The target was a UPF0033 domain-containing protein from the archaeal order Sulfolobales, or possibly one domain of it.

Target sequence: MQVLDLTTEECPIPFMKSFATLIKMKNGEQLEVITSDPKCYDMLLEGAKTLQQKVLDSYKKEGKYYVIFERVENRAEKIESTC

Starting nanobody (VHH): QVQLVESGGGLVQAGGSLRLSCAVSGRTSSLIAIGWFRQAPGKEREFVAGIFEFTGYEYVADSAKGRFTISRDNAKNSVYLQMDSLKPEDTALYYCAALTVFGLEDYESESAYDYWGQGTQVTVSS

Backbone model:
């Protein structure tokens, strides 16, 4: 499981870095993201819904917000030219 | 396929205002932001402003801060660029473009955007 500690980053950086990292991972690989900003936490959860990525767990602990993603490769991500 | 259609361009006097619209159709789940770029004659295309589709978070280039505002209307699938205090230097062809999750690292670079409109001309006279 890969871990991104983004607790020192302001919005929307945690959202951007998390999904930029996640889309490069292999199907089924897991990513833990840590943020200190509740707005960024909400963005991570909404982004997973939109990008159809799996959220295995999400929780608050000691003033930090944790989201565990599982990479799901799906057809909606492909940009294909019609030939 | 994602399609983008700009409108609202025209001729305006310096100090005036203009609102550009970008109609977005054919969305995919990987499309996450709409951005505005502009290209003045003889110059490279430059980023102006963008907005994240899901959260409404806005990002604006320093050159446009304080004068340009980006917004969206989810009911109409449209993104707007409100341009106030226009200067002759703002004369350019204005494009809207769509960013997918794959372009997130370079969201201010034109190379990160996969879908482009044809552009709408804005001309600011002195």
């Amino acid at each position: 499981m890969q871990v991104l500690d983004l607790t020192t980053e302001e919005c929307p950086i945690p959202f951007m870095k998390s999904f930029a990292t996640l889309i490069k991972m292999k199907n089924g690989e897991q990513l833990e993201v840590i943020t200190s900003d509740p707005k960024c936490y909400d963005m991570l959860l909404e982004g997973a819904k939109t990008l159809q990525q799996k959220v295995l767990d999400s929780y608050k602990k000691e003033g930090k917000y944790y989201v565990i993603f599982e990479r799901v490769e799906n057809r909606a991500e492909k940009i294909e030219s019609t030939c | 396929q994602v399609q983008l259609v700009e409108s609202g361009g025209g001729l305006v006097q310096a100090g005036g205002s203009l609102r550009l619209s970008c109609a977005v159709s054919g969305r995919t789940s990987s499309l996450i932001a709409i951005g505005w770029f502009r290209q003045a004659p003889g110059k490279e295309r430059e980023f102006v402003a963008g907005i994240f589709e899901f959260t409404g978070y806005e990002y604006v280039a320093d050159s446009a801060k304080g004068r340009f505002t980006i917004s969206r209307d989810n009911a109409k699938n449209s993104v707007y660029l409100q341009m106030d205090s226009l200067k002759p230097e703002d004369t350019a062809l204005y494009y809207c473009a769509a960013l997918t999750v794959f372009g997130l690292e370079d969201y201010e670079s034109e190379s990160a955007y996969d879908y482009w409109g044809q552009g709408t001309q804005v001309t600011v006279s002195s």

The site was mostly helical, taking in parts of the target's Phe15 to Lys24 and Met43 to Leu51 stretches, nearby loops and residues toward the C-terminus. Numbering is sequential along each chain and follows no antibody scheme. All structures and binding effects were computed, not measured, and may be mistaken. Each candidate was compared with its parent sequence, the best design up to that point.

## Candidate 1: T55I/L104I

T55I/L104I strengthened the modelled interaction and became the parent sequence. The starting nanobody could not be placed reliably on the target. Now Ile55 in CDR2 lay against target Phe15 and Met43, and Ile104 in CDR3 against Phe15, Met16 and Ala20. Both branched hydrocarbons plausibly suited this nonpolar patch, though their contributions could not be separated.

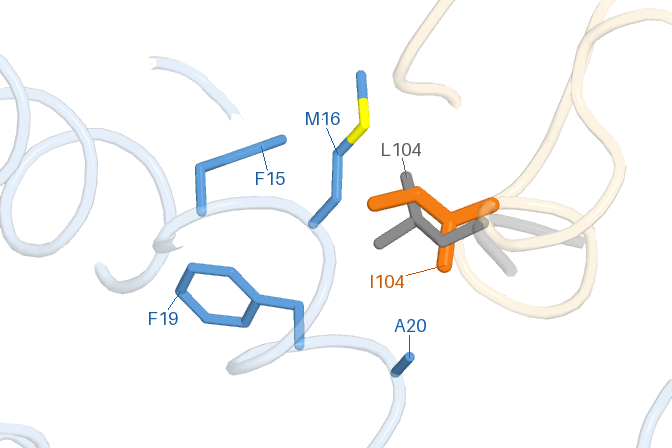
L104I beside target Phe15, Met16, Phe19 and Ala20, with the old side chain gray, the new one orange and target residues blue. In every panel, a dashed line is a polar contact in that particular model; the text goes by what most predictions agree on, which may be fewer bonds.

## Candidate 2: L31R/Y57V

L31R/Y57V was predicted to be neutral and was not kept. Neither residue at CDR1 position 31 made a lasting target contact. In CDR2, Val57 retained the tyrosine's contact with target Pro12 and exchanged Met16 for Met43, perhaps an even trade.

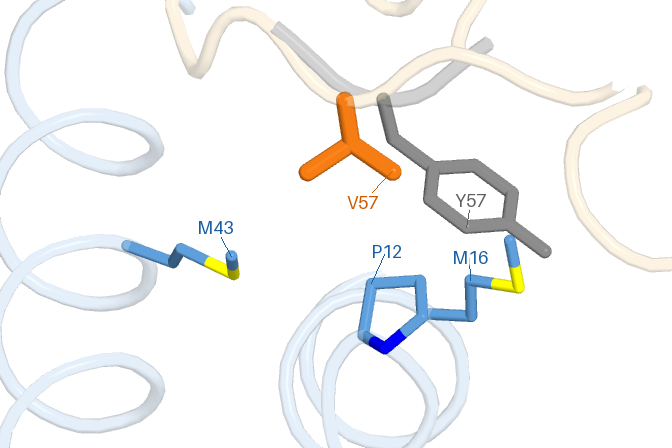
Y57V with target Pro12, Met16 and Met43.

## Candidate 3: F52T/I104M

The calculation strongly disfavored F52T/I104M, leaving no reliable binding arrangement. Binder Phe52 in CDR2 and Ile104 had both covered target Phe15 and Met16. Losing the aromatic ring, introducing a more flexible methionine, or both may have loosened this cluster.

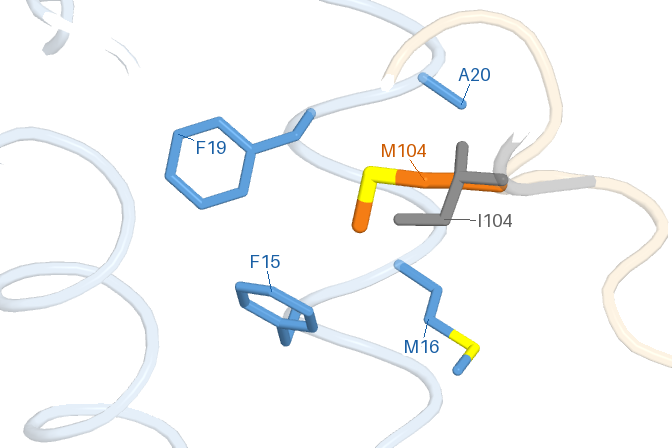
I104M with target Phe15, Met16, Phe19 and Ala20.

## Candidate 4: S30T/T100D

S30T/T100D was predicted to be harmless but offered no gain, so the parent sequence stayed. Binder Ser30 had grazed target Leu51 and Ala76, whereas Thr30 rested on Glu77. In CDR3, Thr100 had no regular partner, and Asp100 brought a negative charge near target Glu80. Packing and repulsion may have offset each other, or both mattered little.

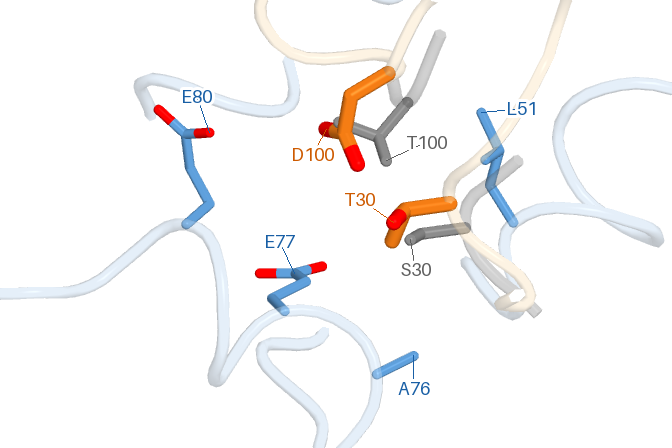
S30T/T100D with target Leu51, Ala76, Glu77 and Glu80.

## Candidate 5: I32Y/Y107W

I32Y/Y107W was a much poorer predicted binder, with no dependable placement. Ile32 in CDR1 had contacted target Leu51, and Tyr107 in CDR3 had contacted Met16. Either larger replacement might have crowded the interface.

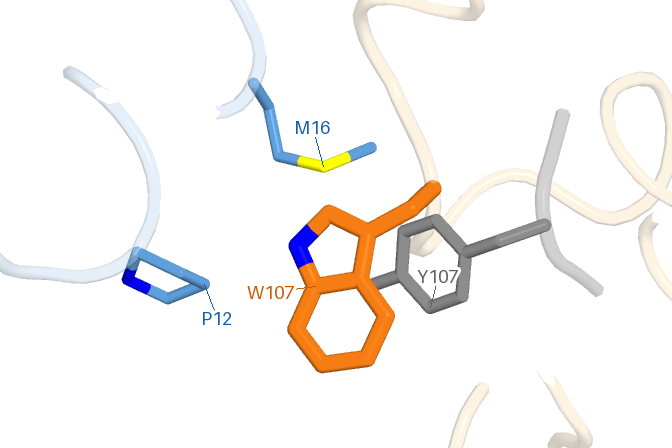
Y107W with target Pro12 and Met16.

## Candidate 6: F54M

F54M was predicted to be beneficial and was carried forward. In CDR2, Phe54 had leaned only on target Thr50, while Met54 also reached Phe15 and Leu51. The flexible chain probably followed this nonpolar surface better than a rigid ring.

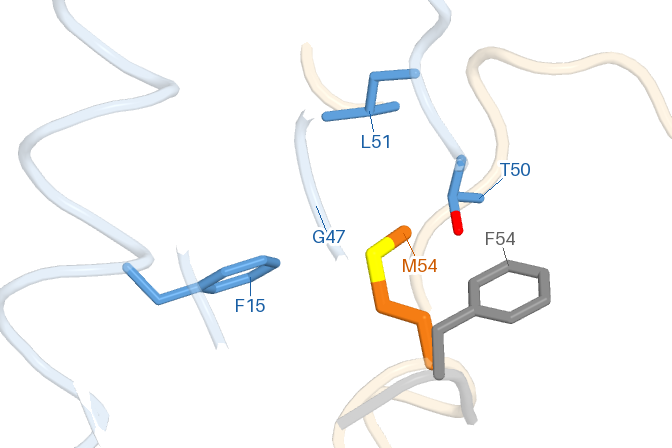
F54M with target Phe15, Gly47, Thr50 and Leu51.

## Candidate 7: M54Y/E105W

M54Y/E105W was predicted to be highly deleterious, and no credible complex emerged. It put a ring back at binder position 54 and removed CDR3 Glu105, which had touched target Ala20 and formed a salt bridge with Lys24. Added bulk and the lost charge pair were both possible causes.

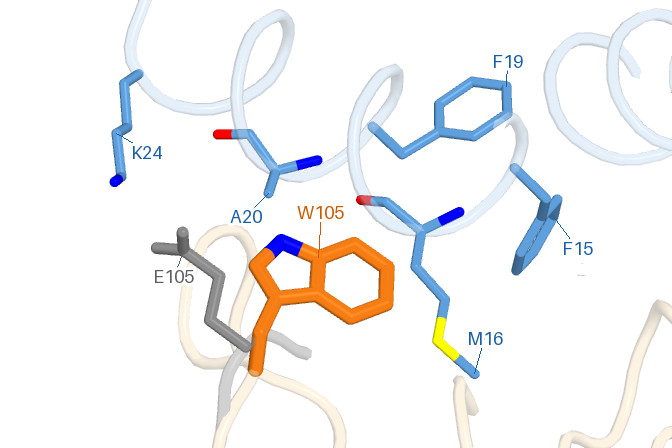
E105W laid onto the parent's pose, with target Phe15, Met16, Phe19, Ala20 and Lys24.

## Candidate 8: S29A

S29A left the modelled interaction essentially unchanged and was not adopted. Ala29 in CDR1 preserved the contact with target Gln52 and added Ala76, suggesting that the serine hydroxyl was dispensable.

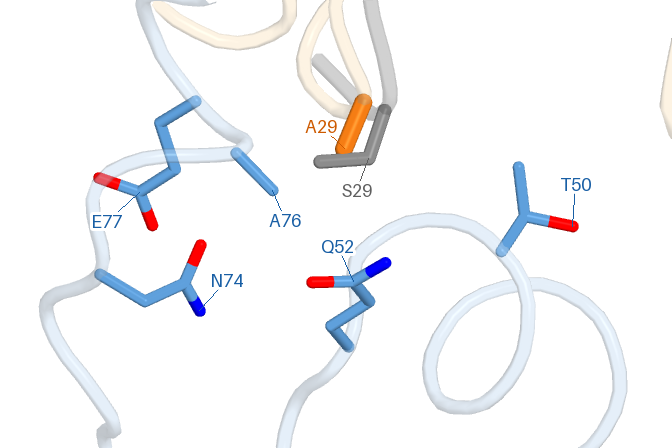
S29A with target Thr50, Gln52, Asn74, Ala76 and Glu77.

## Candidate 9: E105D

With E105D, the modelled interaction got weaker. Binder Asp105 lost the salt bridge to target Lys24 and the contact with Ala20, merely brushing Ile13 and Lys17. The nanobody shifted, its Ile32 leaving target Leu51 and its Tyr57 moving from Met16 to Met43. Aspartate has the same charge but is one methylene shorter, so reach probably mattered.

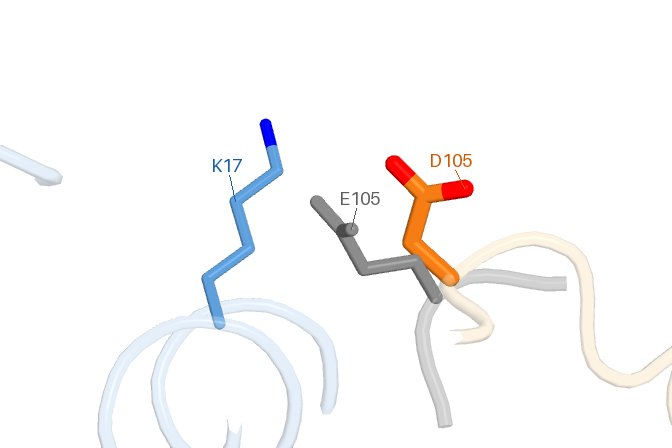
E105D near target Lys17, with the old binder laid onto the new pose.

## Candidate 10: Y57L/Y107V

Y57L/Y107V was predicted to be very harmful, and the binder's position became uncertain. Both tyrosines had rested on target Met16, with Tyr57 also meeting Pro12. The smaller aliphatic residues may have covered this surface poorly, although neither could be blamed individually.

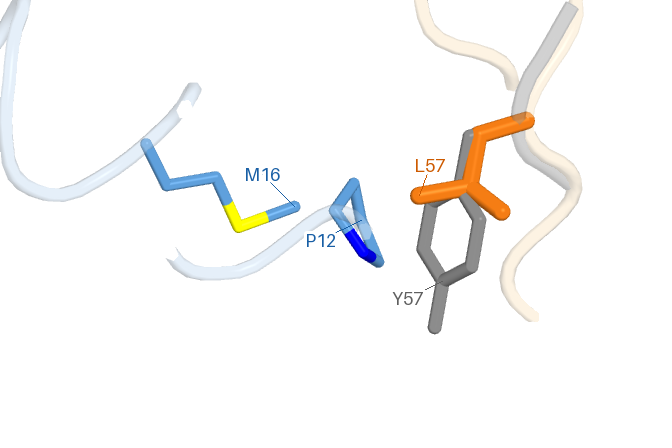
Y57L laid onto the parent's pose, with target Pro12 and Met16.

## Candidate 11: I55L

I55L gave a poorer predicted binder. Leu55 kept target Met43 but gave up Phe15 for the acidic Asp42 and Glu46. Binder Phe52 and Met54 gained contacts, while Tyr57 lost target Met16 and Phe102 lost target Glu77. Since the two side chains are the same size, isoleucine's branching likely fitted better beside Phe15.

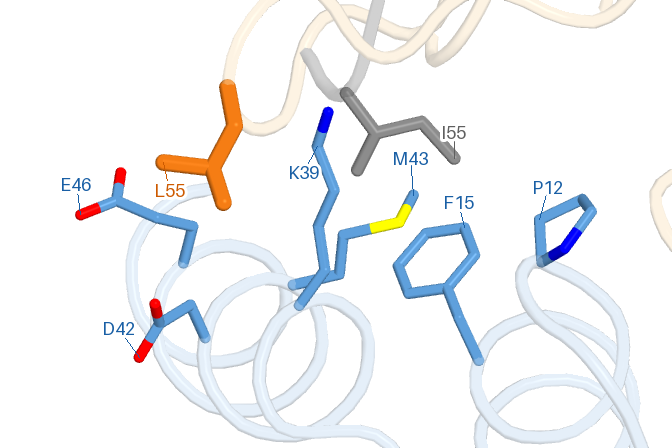
I55L with target Pro12, Phe15, Lys39, Asp42, Met43 and Glu46.

## Candidate 12: S29T/S30I

S29T/S30I made the modelled interaction much stronger and became the parent sequence. Beforehand, binder Ser29 had contacted target Gln52, and Ser30 had contacted Glu77. Ile30 now nestled against target Thr50, Leu51, Gln52 and Ala76, and its backbone hydrogen-bonded to that of Ala76. Thr29 only skimmed target Ala76 to Ile79, and binder Ile32 lost Leu51. The contacts suggested that the larger hydrophobe at 30 bridged two target segments, but neither substitution was tested alone.

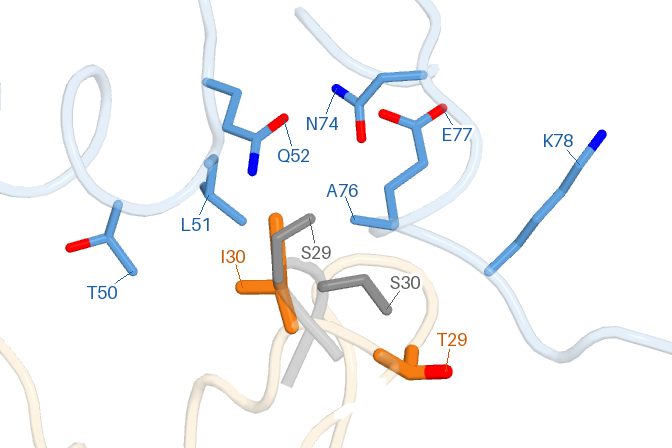
S29T/S30I with target Thr50, Leu51, Gln52, Asn74, Ala76, Glu77 and Lys78.

## Candidate 13: M54F/Y115V

M54F/Y115V was heavily disfavored by the calculation. Binder Phe54 kept target Phe15 and Thr50 but exchanged Glu46 for Gly47, while Val115 in CDR3 lost the tyrosine's faint contact with target Ile79. The nanobody shifted and, despite new contacts elsewhere, its Ile30 lost Gln52 and Ala76, including the hydrogen bond. This agreed with the earlier preference for Met54, though Y115V may have contributed.

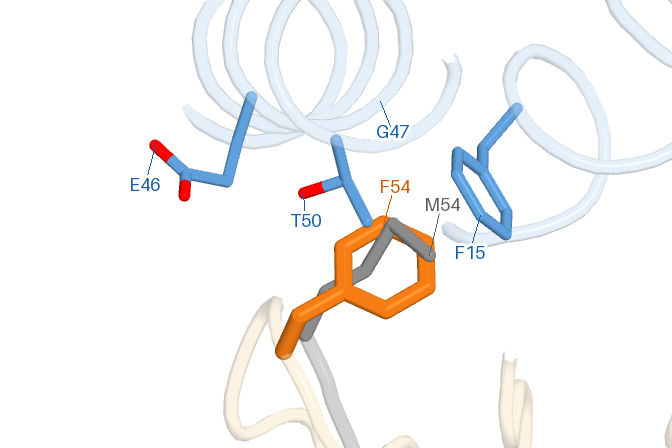
M54F with target Phe15, Glu46, Gly47 and Thr50.

## Candidate 14: I104Q

I104Q was predicted to be deleterious. Binder Ile104 had sat against target Phe15, Met16 and Ala20, whereas Gln104 scarcely reached Met16. In the shifted complex, binder Phe52 met target Pro12 and Tyr57 hydrogen-bonded to the target's Cys11 backbone, but Ile30 lost Thr50, Gln52 and its hydrogen bond. A polar amide was probably a poor match for the hydrophobic patch.

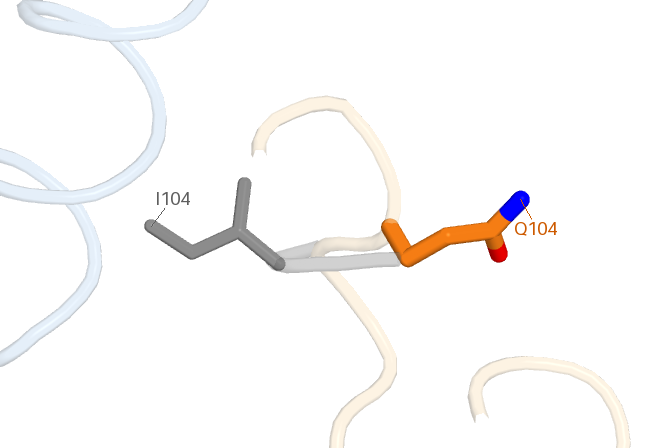
I104Q with the old binder laid onto the new pose and no target residue near enough to draw.

## Candidate 15: Y107L

Y107L greatly weakened the modelled interaction. The nanobody took a different orientation, with Leu107 on target Pro12 where Tyr107 had been on Met16. Hydrophobicity alone seemed insufficient, and the tyrosine's flat ring or longer reach may have helped position CDR3.

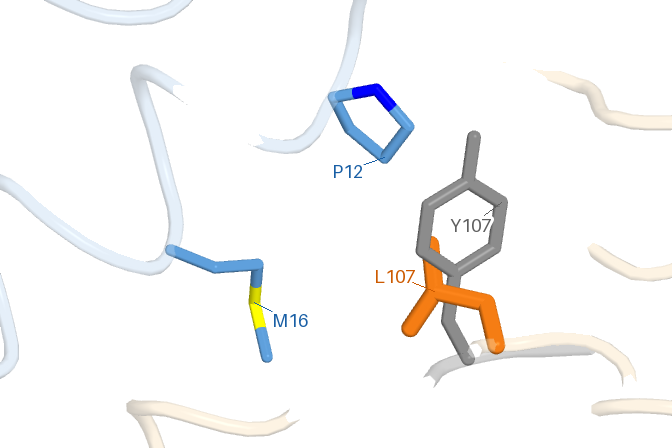
Y107L near target Pro12 and Met16, with the old binder laid onto the new pose.

## Candidate 16: I104W

I104W produced a far poorer predicted binder. Trp104 lost the isoleucine's packing and found no stable target partner. The binder shifted, gaining some CDR2 contacts while Ile30 lost target Thr50, Gln52 and the hydrogen bond to Ala76. The indole was probably too large for the space beside target Phe15, Met16 and Ala20.

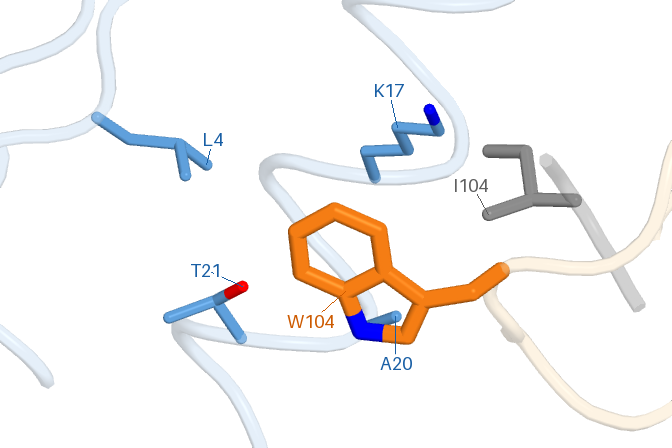
I104W near target Leu4, Lys17, Ala20 and Thr21, with the old binder laid onto the new pose.

## Candidate 17: I30S/V101M

I30S/V101M was predicted to be severely harmful. Binder Ser30 replaced the isoleucine's packing and backbone bond with a hydrogen bond to target Glu80. Met101 in CDR3 retained target Ile23 and Leu51 and added Glu77. Binder Ile32 and Met54 picked up Leu51, while Asp114 lost target Ile79. Losing Ile30 seemed the likelier cause, but V101M could not be excluded.

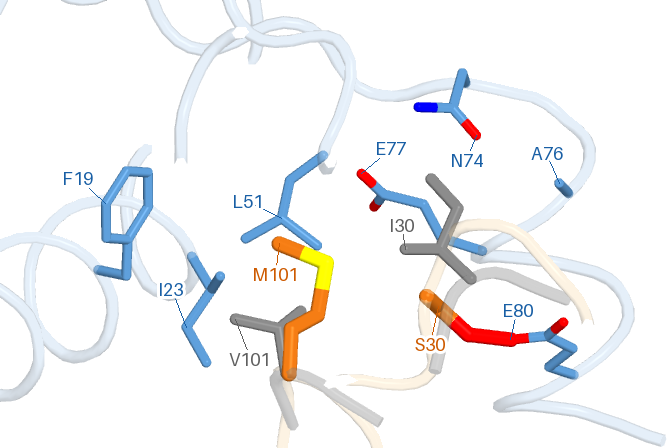
I30S/V101M with target Phe19, Ile23, Leu51, Asn74, Ala76, Glu77 and Glu80.

## What the predictions favored

Candidate 12 was the best overall. It carried S29T/S30I/F54M/T55I/L104I and was a far better predicted binder than the start, with a confidently modelled interface.

Final sequence: QVQLVESGGGLVQAGGSLRLSCAVSGRTTILIAIGWFRQAPGKEREFVAGIFEMIGYEYVADSAKGRFTISRDNAKNSVYLQMDSLKPEDTALYYCAALTVFGIEDYESESAYDYWGQGTQVTVSS

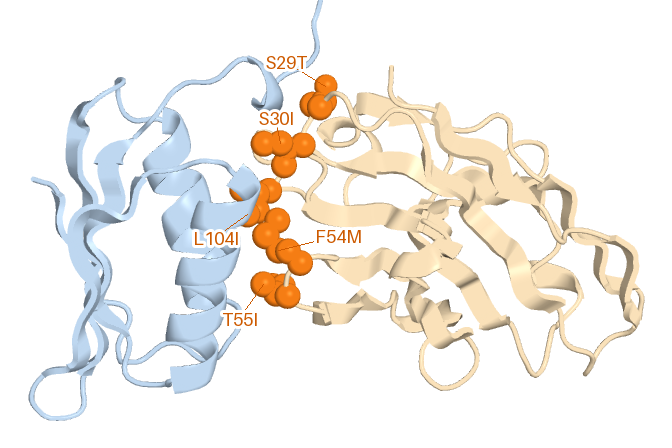
The final complex, with the target pale blue, the binder pale orange and side chains differing from the start as orange spheres.

The predictions favored closely fitted hydrophobic cover around target Phe15 and Met16: isoleucines at binder positions 55 and 104, flexible Met54, and aromatic Phe52 and Tyr107. Binder Ile30 tied the target's Leu51 region to Ala76, and Glu105 had the charge and length to pair with target Lys24. Binder Val101 and Phe102 covered target Ile23, and Asp114 met Ile79, though their requirements were not established. Evidence for positions 30 and 52 came only from paired substitutions, and positions 29, 31, 57 and 100 tolerated some change.

The calculation disfavored a polar or bulky residue at 104, a shorter acid at 105, a ring at 54, and leucine at 55 or 107. Several disfavored candidates gained contacts while displacing Ile30, suggesting that new packing was of little use if it pulled CDR1 out of place.